Side-chain changes in a nanobody directed at a cupin domain protein

The target is the (S)-ureidoglycine aminohydrolase cupin domain-containing protein, with the sequence: MVKFDKKKPTQEELTKLGVKEWGTWTKEVSEFPWEYDSKETFYVLEGEAEIASEGETISFGPGDLVTCYSGLKCTWNVKKPIKKHYRFGD

The binder, a nanobody numbered sequentially along its chain, starts as: DVQLVESGGGSVQAGGSLRLSCAASGKTDSIIIMGWFRQAPGKEREGVAAGLRGSTKTYYADSVKGRFTVSLDNAENTVYLQMNSLKPEDTALYYCAAGEVNTFGRLKPEKYDYWGQGTQVTVSS

Modelled complex:
């Protein structure tokens, strides 16, 4: 079961996806639950965070494009205040 | 910090309609979910409807499904509640709420970080 993944996208990929037109979300250093009942794709602009689920952890920071799939139940751990563009759904 | 201001409450006869609005201001980029709660005299505050920002996902209490519609206008940082086919049981103080995290219990008040002062809805028989 694929829970999440990340990549360093090219500028061409970001433009094709329309990342600049996505919503924006910010969060201070904190730890909190998150549950995905739909897929989220997000591009990190600032900060650092981790997502942990069932003993697996993914870390991400500026320039990472991260996908979290529907059904993922996790804990976010924001290490440095984060800012991201995000989109829900396919 | 986030401020929430509700409007649109009032009195209507059973079977009528009302539309509530709630505008968010301040640090609105911390918000991922917005919703409506209500509290009738002698009852606990209960979740009515909620919507996830940037998504078509919406959540409704069983008692209002098919009668109420929640919608979000992300450009205006505003959530709406269209209330149709109103019943006397819908009489309550209606609160707008906003939350920073998306997790289970999307209609549970303890999952929300910011609250408006409420707008009264009164449905007479």
């Amino acid at each position: 079961m694929v829970k999440f993944d990340k990549k360093k996208p090219t500028q061409e990929e970001l433009t094709k996806l329309g990342v600049k037109e996505w919503g924006t979300w910010t969060k201070e250093v904190s730890e909190f639950p998150w549950e995905y009942d739909s897929k989220e794709t997000f591009y990190v602009l600032e900060g650092e965070a981790e997502i942990a689920s069932e003993g697996e952890t993914i870390s991400f920071g500026p320039g990472d494009l991260v996908t979290c799939y529907s059904g993922l139940k996790c804990t976010w751990n924001v290490k440095k205040p984060i800012k991201k563009h995000y989109r829900f759904g396919d | 910090d986030v401020q929430l201001v509700e409007s649109g409450g009032g009195s209507v006869q059973a079977g009528g309609s009302l539309r509530l609005s709630c505008a968010a201001s301040g640090k609105t980029d911390s918000i991922i979910i917005m919703g409506w709660f209500r509290q009738a005299p002698g009852k606990e505050r209960e979740g009515v409807a909620a919507g996830l920002r940037g998504s078509t996902k919406t959540y409704y209490a069983d008692s209002v499904k098919g009668r109420f519609t929640v919608s979000l206008d992300n450009a205006e940082n505003t959530v709406y509640l269209q209330m149709n086919s109103l019943k006397p049981e819908d009489t309550a103080l209606y609160y707008c709420a906003a939350g920073e995290v998306n997790t289970f219990g999307r209609l549970k008040p303890e999952k929300y970080d910011y609250w408006g002062q409420g707008t009264q809805v009164t449905v007479s028989s």

All structures and outcomes here are computed, with each effect obtained by comparing predicted interfaces rather than by measurement.

The first variant changes R to N at position 53, in CDR2, and is predicted to bind about as strongly as the starting design, which remains the incumbent. R53 makes a backbone hydrogen bond to target Y86, whereas N53 only brushes target Y86 and F88. Neither that bond nor the long, charged side chain seems essential.

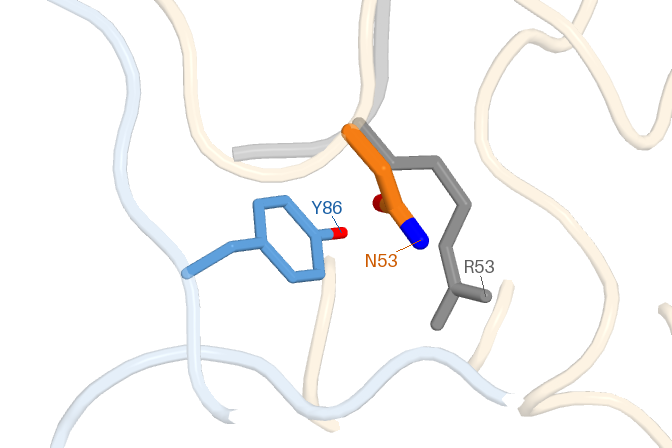
R to N at position 53 beside target Y86, with the old side chain gray, the new one orange and target residues blue. These views use one predicted model apiece and draw its polar contacts as dashes; some don't hold up in repeat predictions, and the text doesn't count them.

Introduced into CDR3, V to I at position 101 improves the predicted affinity and is carried forward. Valine rests against target F32 and W34, and isoleucine keeps both while also reaching P33. Its extra carbon plausibly covers more of this nonpolar patch.

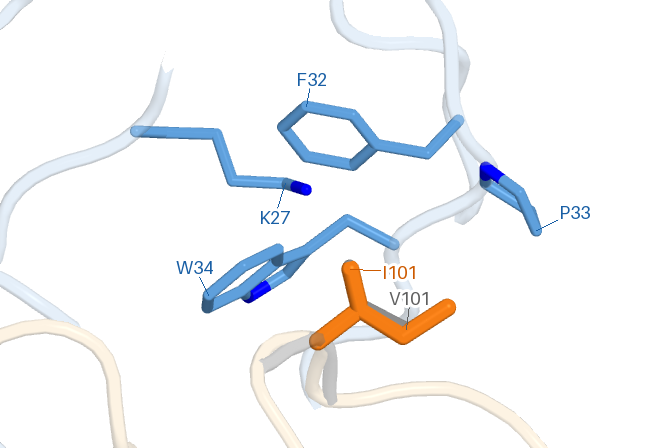
V to I at position 101, with target K27, F32, P33 and W34.

Pairing I to L at position 32, in CDR1, with N to Y at position 102, in CDR3, gives a far worse binder in the model. Leucine meets the same aromatic cluster as isoleucine: target W25, W34, Y86 and F88. Tyrosine reaches target D37 and F88 but gives up asparagine's backbone pairing with E35. That pairing joins the loop to a target strand, so its loss may matter, although neither change is isolated.

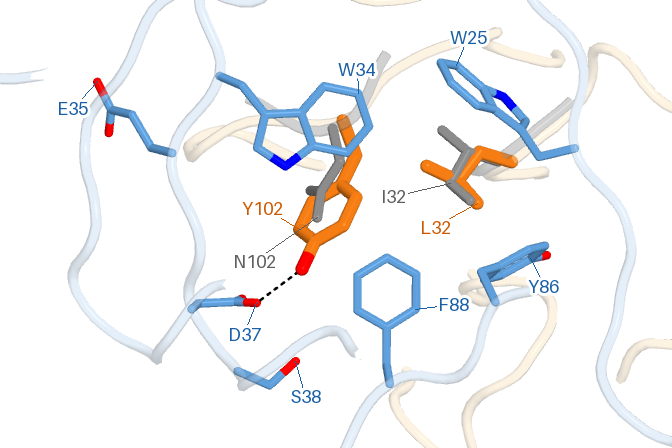
I to L at position 32 and N to Y at position 102, with target W25, W34, E35, D37, Y86 and F88.

The variant with D to N at position 29, in CDR1, and I to L at position 32 is predicted to bind less strongly than the incumbent. N29 retains the backbone pairing with target T26, but loses aspartate's further hydrogen bonding to T26 and its close fit against T24 and T26. Leucine again keeps its aromatic neighbors. A looser hold on this strand is a possible cause, as is leucine's different branching.

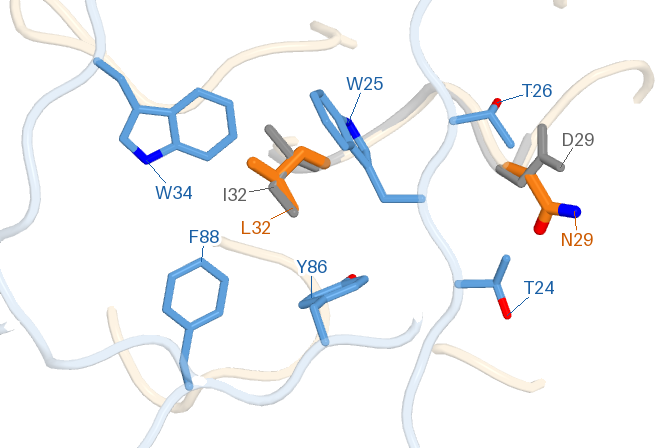
D to N at position 29 and I to L at position 32, with target T24, W25, T26, W34, Y86 and F88.

In CDR2, K to Y at position 57 compromises the predicted affinity. Lysine lies against target D37, and tyrosine touches both D37 and S38. The broader contact brings no benefit, probably because a neutral ring cannot complement the acidic D37 as a positive charge does.

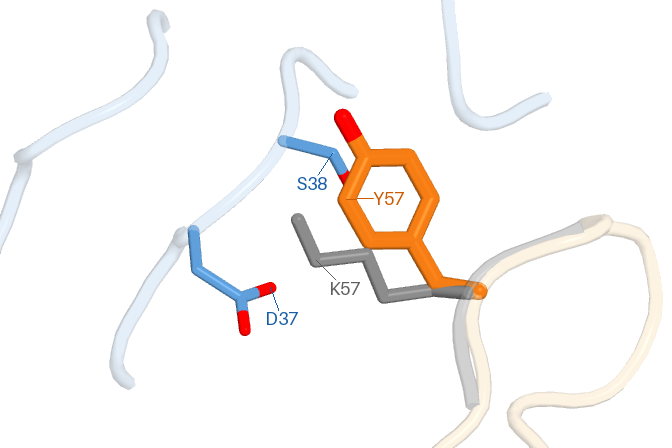
K to Y at position 57, with target D37 and S38.

Combining L to F at position 52, in CDR2, with N to Y at position 102 is expected to make a far worse binder. In the incumbent, L52 leans on target F88, while N102 contacts target W34 and pairs with E35. The model cannot place this variant reliably, so there are no new contacts to interpret.

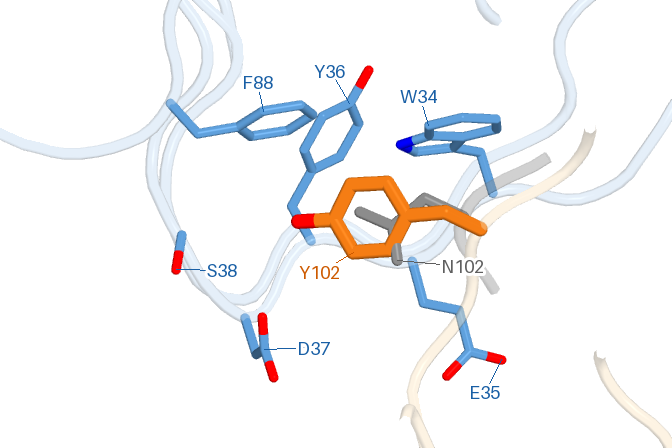
N to Y at position 102, with target W34, E35, D37 and F88.

With Y to R at position 59, in CDR2, and N to V at position 102, the variant is predicted to bind far less strongly than the incumbent. Arginine replaces tyrosine's packing and hydrogen bond at target D37 with a salt bridge, and valine preserves the contacts with target W34 and E35. Binder residues K57, E100 and T103 all lose packing, suggesting a shifted fit for which the salt bridge does not compensate.

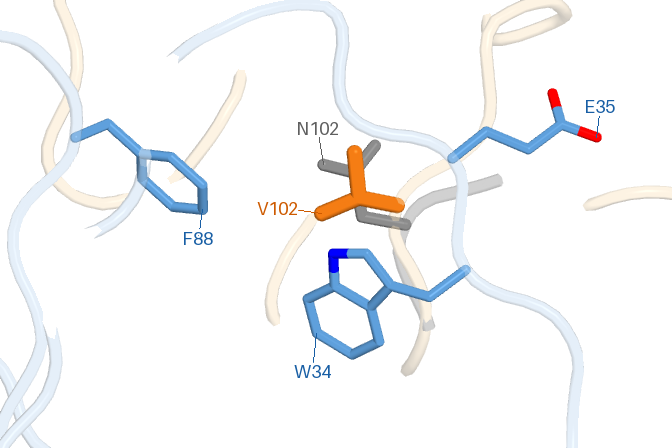
N to V at position 102, with target W34, E35 and F88.

Introduced together into CDR3, N to R at position 102 and R to Y at position 106 severely compromise the predicted affinity. R102 keeps the backbone pairing with target E35 and adds a salt bridge to D37 and a hydrogen bond to S38. Y106, however, makes only glancing contact where arginine bonded to target E35 and D37, and binder D29 and E100 lose hydrogen bonds. A positive charge at 102 apparently cannot stand in for the original arrangement.

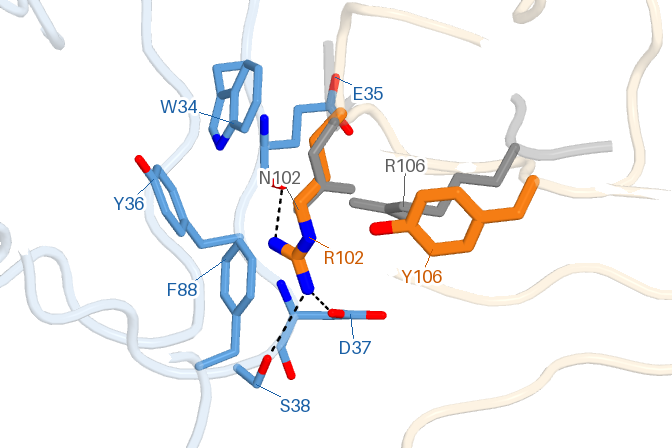
N to R at position 102 and R to Y at position 106, with target W34, E35, D37, S38 and F88.

Changing G to M at position 99 and F to N at position 104, both in CDR3, yields a better binder in the model, and the variant becomes the incumbent. Neither residue at 99 touches the target consistently, and N104 loses phenylalanine's backbone hydrogen bond to target E35. Elsewhere, binder G54 gains a backbone pairing with target F88, while R53 releases target Y86. The benefit may be indirect, through loop shape, and cannot be assigned to either change.

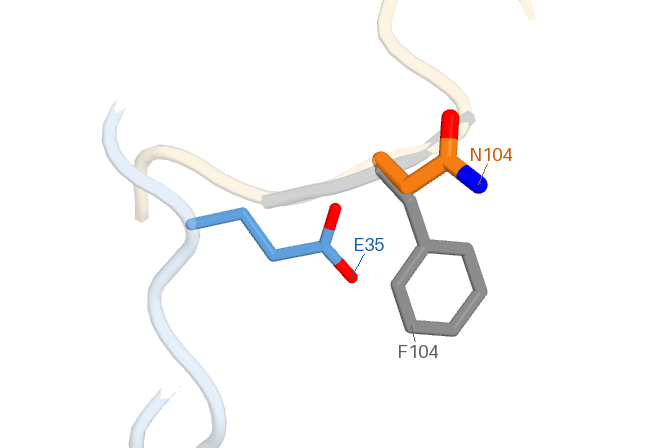
F to N at position 104, with target E35.

The variant carrying only L to F at position 52 is predicted to bind far less strongly than the incumbent. Phenylalanine loses leucine's contact with target F88 and merely grazes D37, and binder D29 loses hydrogen bonds to target T26. The ring seems to fit poorly enough to disturb a separate loop.

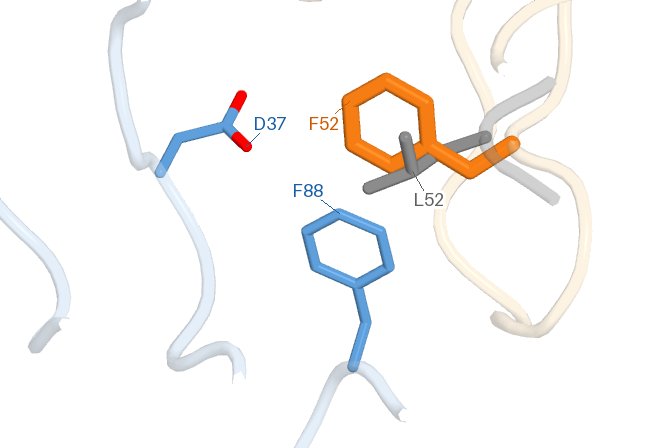
L to F at position 52, with target D37 and F88.

Together, I to F at position 32 and G to L at position 54, in CDR2, lower the predicted affinity. The new phenylalanine touches the same aromatic cluster as isoleucine. L54 contacts target G23 and Y86 but forfeits the backbone pairing with F88, which may depend on glycine's conformational freedom. Either change could be responsible.

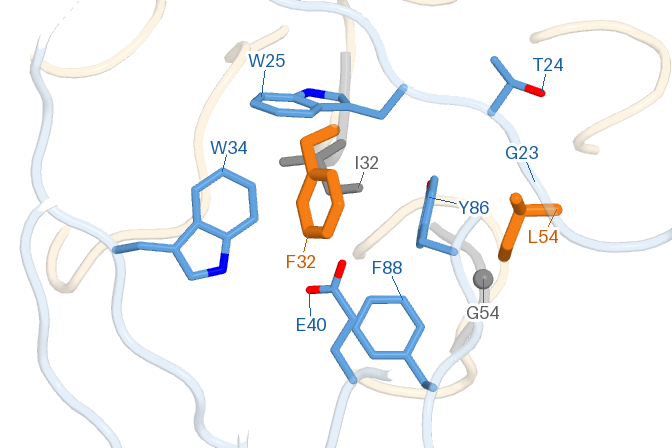
I to F at position 32 and G to L at position 54, with target G23, W25, W34, Y86 and F88.

The combination of S to G at position 55, in CDR2, and E to Q at position 100, in CDR3, is expected to be a better binder and becomes the incumbent. Glycine gives up most of serine's contact with target F88. Glutamine keeps the backbone hydrogen bond to target W25 and lies along target K27 in place of a salt bridge. Binder T103 regains target P33, and N104 forms a hydrogen bond to target E35 as N102 loses one. The salt bridge appears dispensable, perhaps because exposed ion pairs contribute little, but neither change can be credited alone.

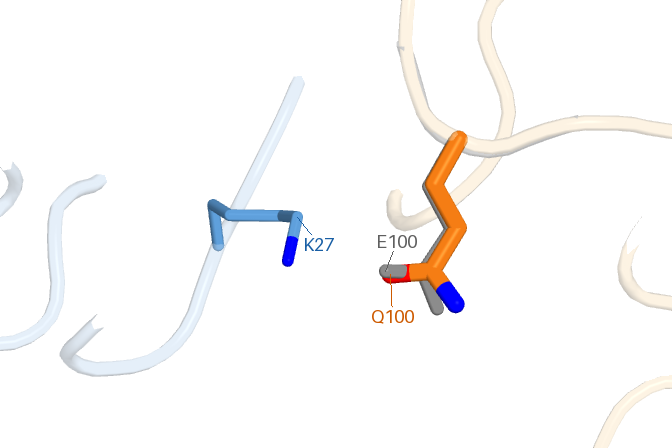
E to Q at position 100, with target K27.

The variant with S to T at position 30, in CDR1, and I to T at position 101 is predicted to bind about as strongly as the incumbent, which is retained. Position 30 stays at the fringe of target W25 and T26. T101 keeps target F32 and W34 but loses P33, so reaching P33 may be an incomplete explanation of isoleucine's earlier advantage.

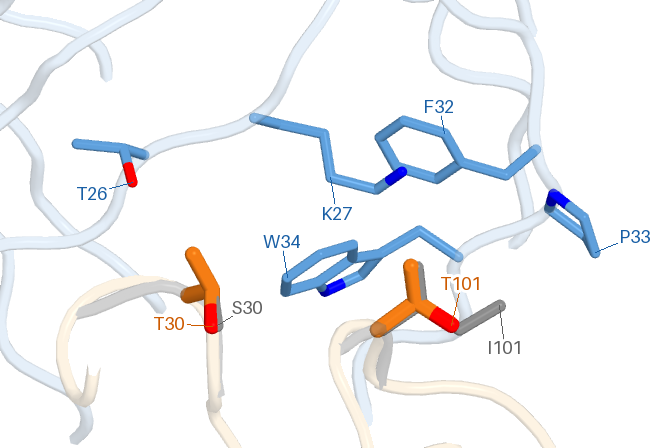
S to T at position 30 and I to T at position 101, with target T26, F32, P33 and W34.

Introducing D to E at position 29 with L to F at position 52 greatly reduces the predicted affinity. The longer glutamate keeps the backbone pairing with target T26 but loses aspartate's other bonds to it. F52 does touch target F88 here, yet binder K57, T103 and N104 lose contacts. Since F52 alone was already costly, glutamate's share is uncertain.

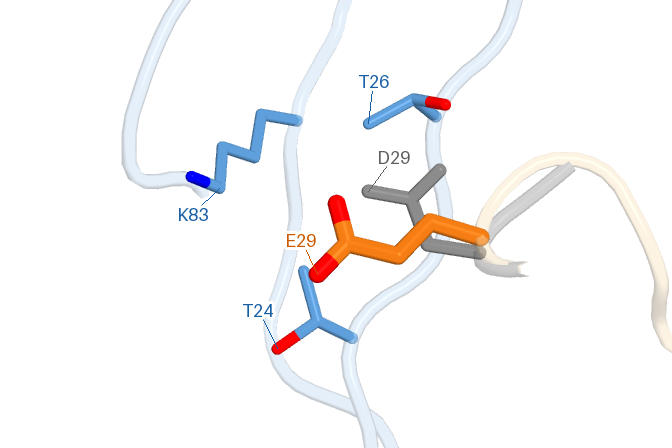
D to E at position 29, with target T24 and T26.

Changing D to Y at position 29 and Y to F at position 59 makes a far worse binder in the model. Y29 still lies against target T24 and T26, but of the hydrogen bonds only the backbone pairing survives. F59, lacking the hydroxyl, loses its hydrogen bond and most of its contact with target D37. Both sites give up polar interactions, which plausibly explains the decline.

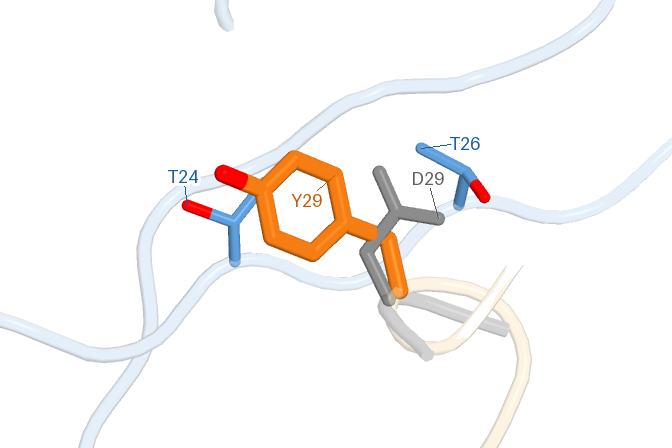
D to Y at position 29, with target T24 and T26.

The variant with D to S at position 29 and S to P at position 30 is predicted to bind less strongly than the incumbent. Serine keeps some hydrogen bonding to target T26 but no longer reaches T24. P30 gains a backbone hydrogen bond to target W25, while binder Q100 loses its own. The rigid proline or the shorter serine may alter how CDR1 sits on the strand.

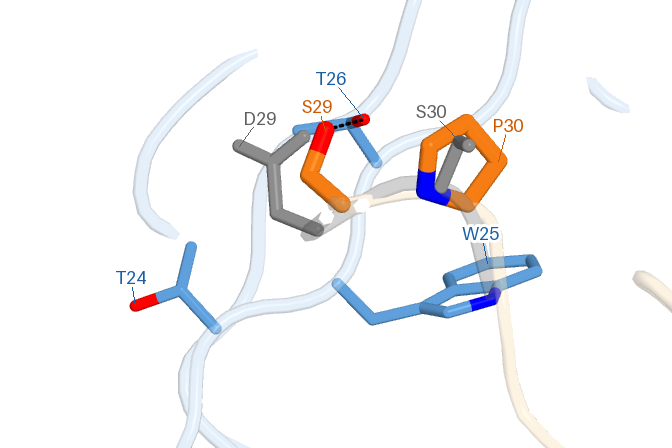
D to S at position 29 and S to P at position 30, with target T24, W25 and T26.

Introduced alone, I to F at position 32 sharply lowers the predicted affinity. The ring still meets target W25, W34, Y86 and F88, but binder G54 loses its pairing with F88, I101 loses target P33 and N104 loses its bond to target E35. Although other hydrogen bonds appear, the larger side chain probably crowds the cluster and displaces the neighboring loops.

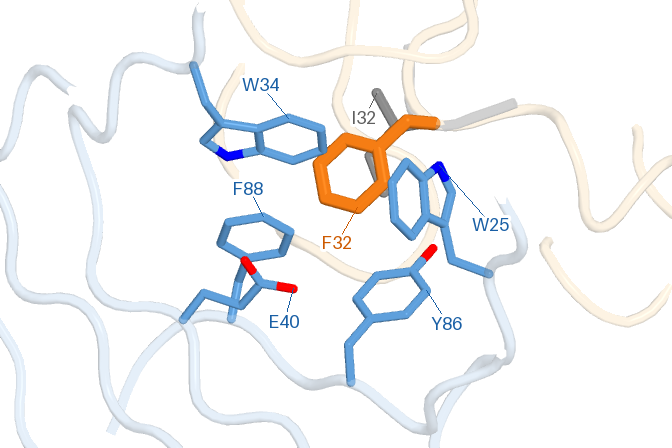
I to F at position 32, with target W25, W34, Y86 and F88.

The best design overall carries S to G at position 55, G to M at 99, E to Q at 100, V to I at 101 and F to N at 104. It has a confidently modelled interface and is predicted to bind far more strongly than the starting design.

Its sequence is: DVQLVESGGGSVQAGGSLRLSCAASGKTDSIIIMGWFRQAPGKEREGVAAGLRGGTKTYYADSVKGRFTVSLDNAENTVYLQMNSLKPEDTALYYCAAMQINTNGRLKPEKYDYWGQGTQVTVSS

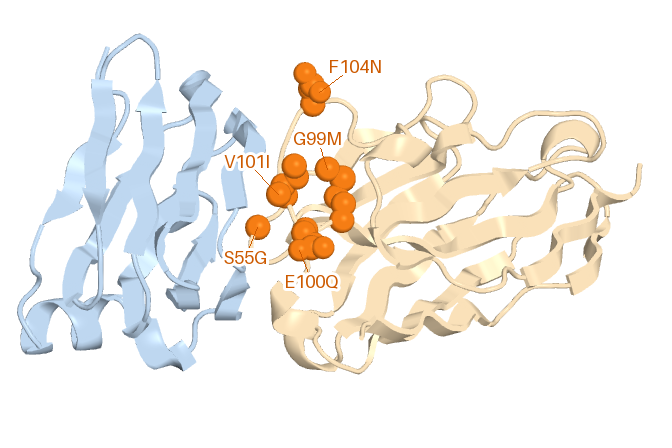
The final complex, with the target pale blue, the binder pale orange and side chains that differ from the start as orange spheres.

Against this target, the predictions favor aliphatic side chains on the aromatic surface: binder I32 among target W25, W34, Y86 and F88, and binder L52 against F88. Phenylalanine is best avoided at both positions. Binder position 101, over target F32 and W34, does better with isoleucine than valine, although threonine appears tolerated.

Around this core, the predictions favor backbone pairing of binder D29, G54 and N102 with target T26, F88 and E35, respectively. Every variant replacing one of these residues fares worse, though each also carries another change. The acidic target D37 is best served by binder K57, Y59 and R106, which supply positive charge and hydrogen bond donors, while neutral amides are accommodated at binder positions 100 and 104. Extra bulk and new salt bridges are not favored when they come at the expense of this close fit.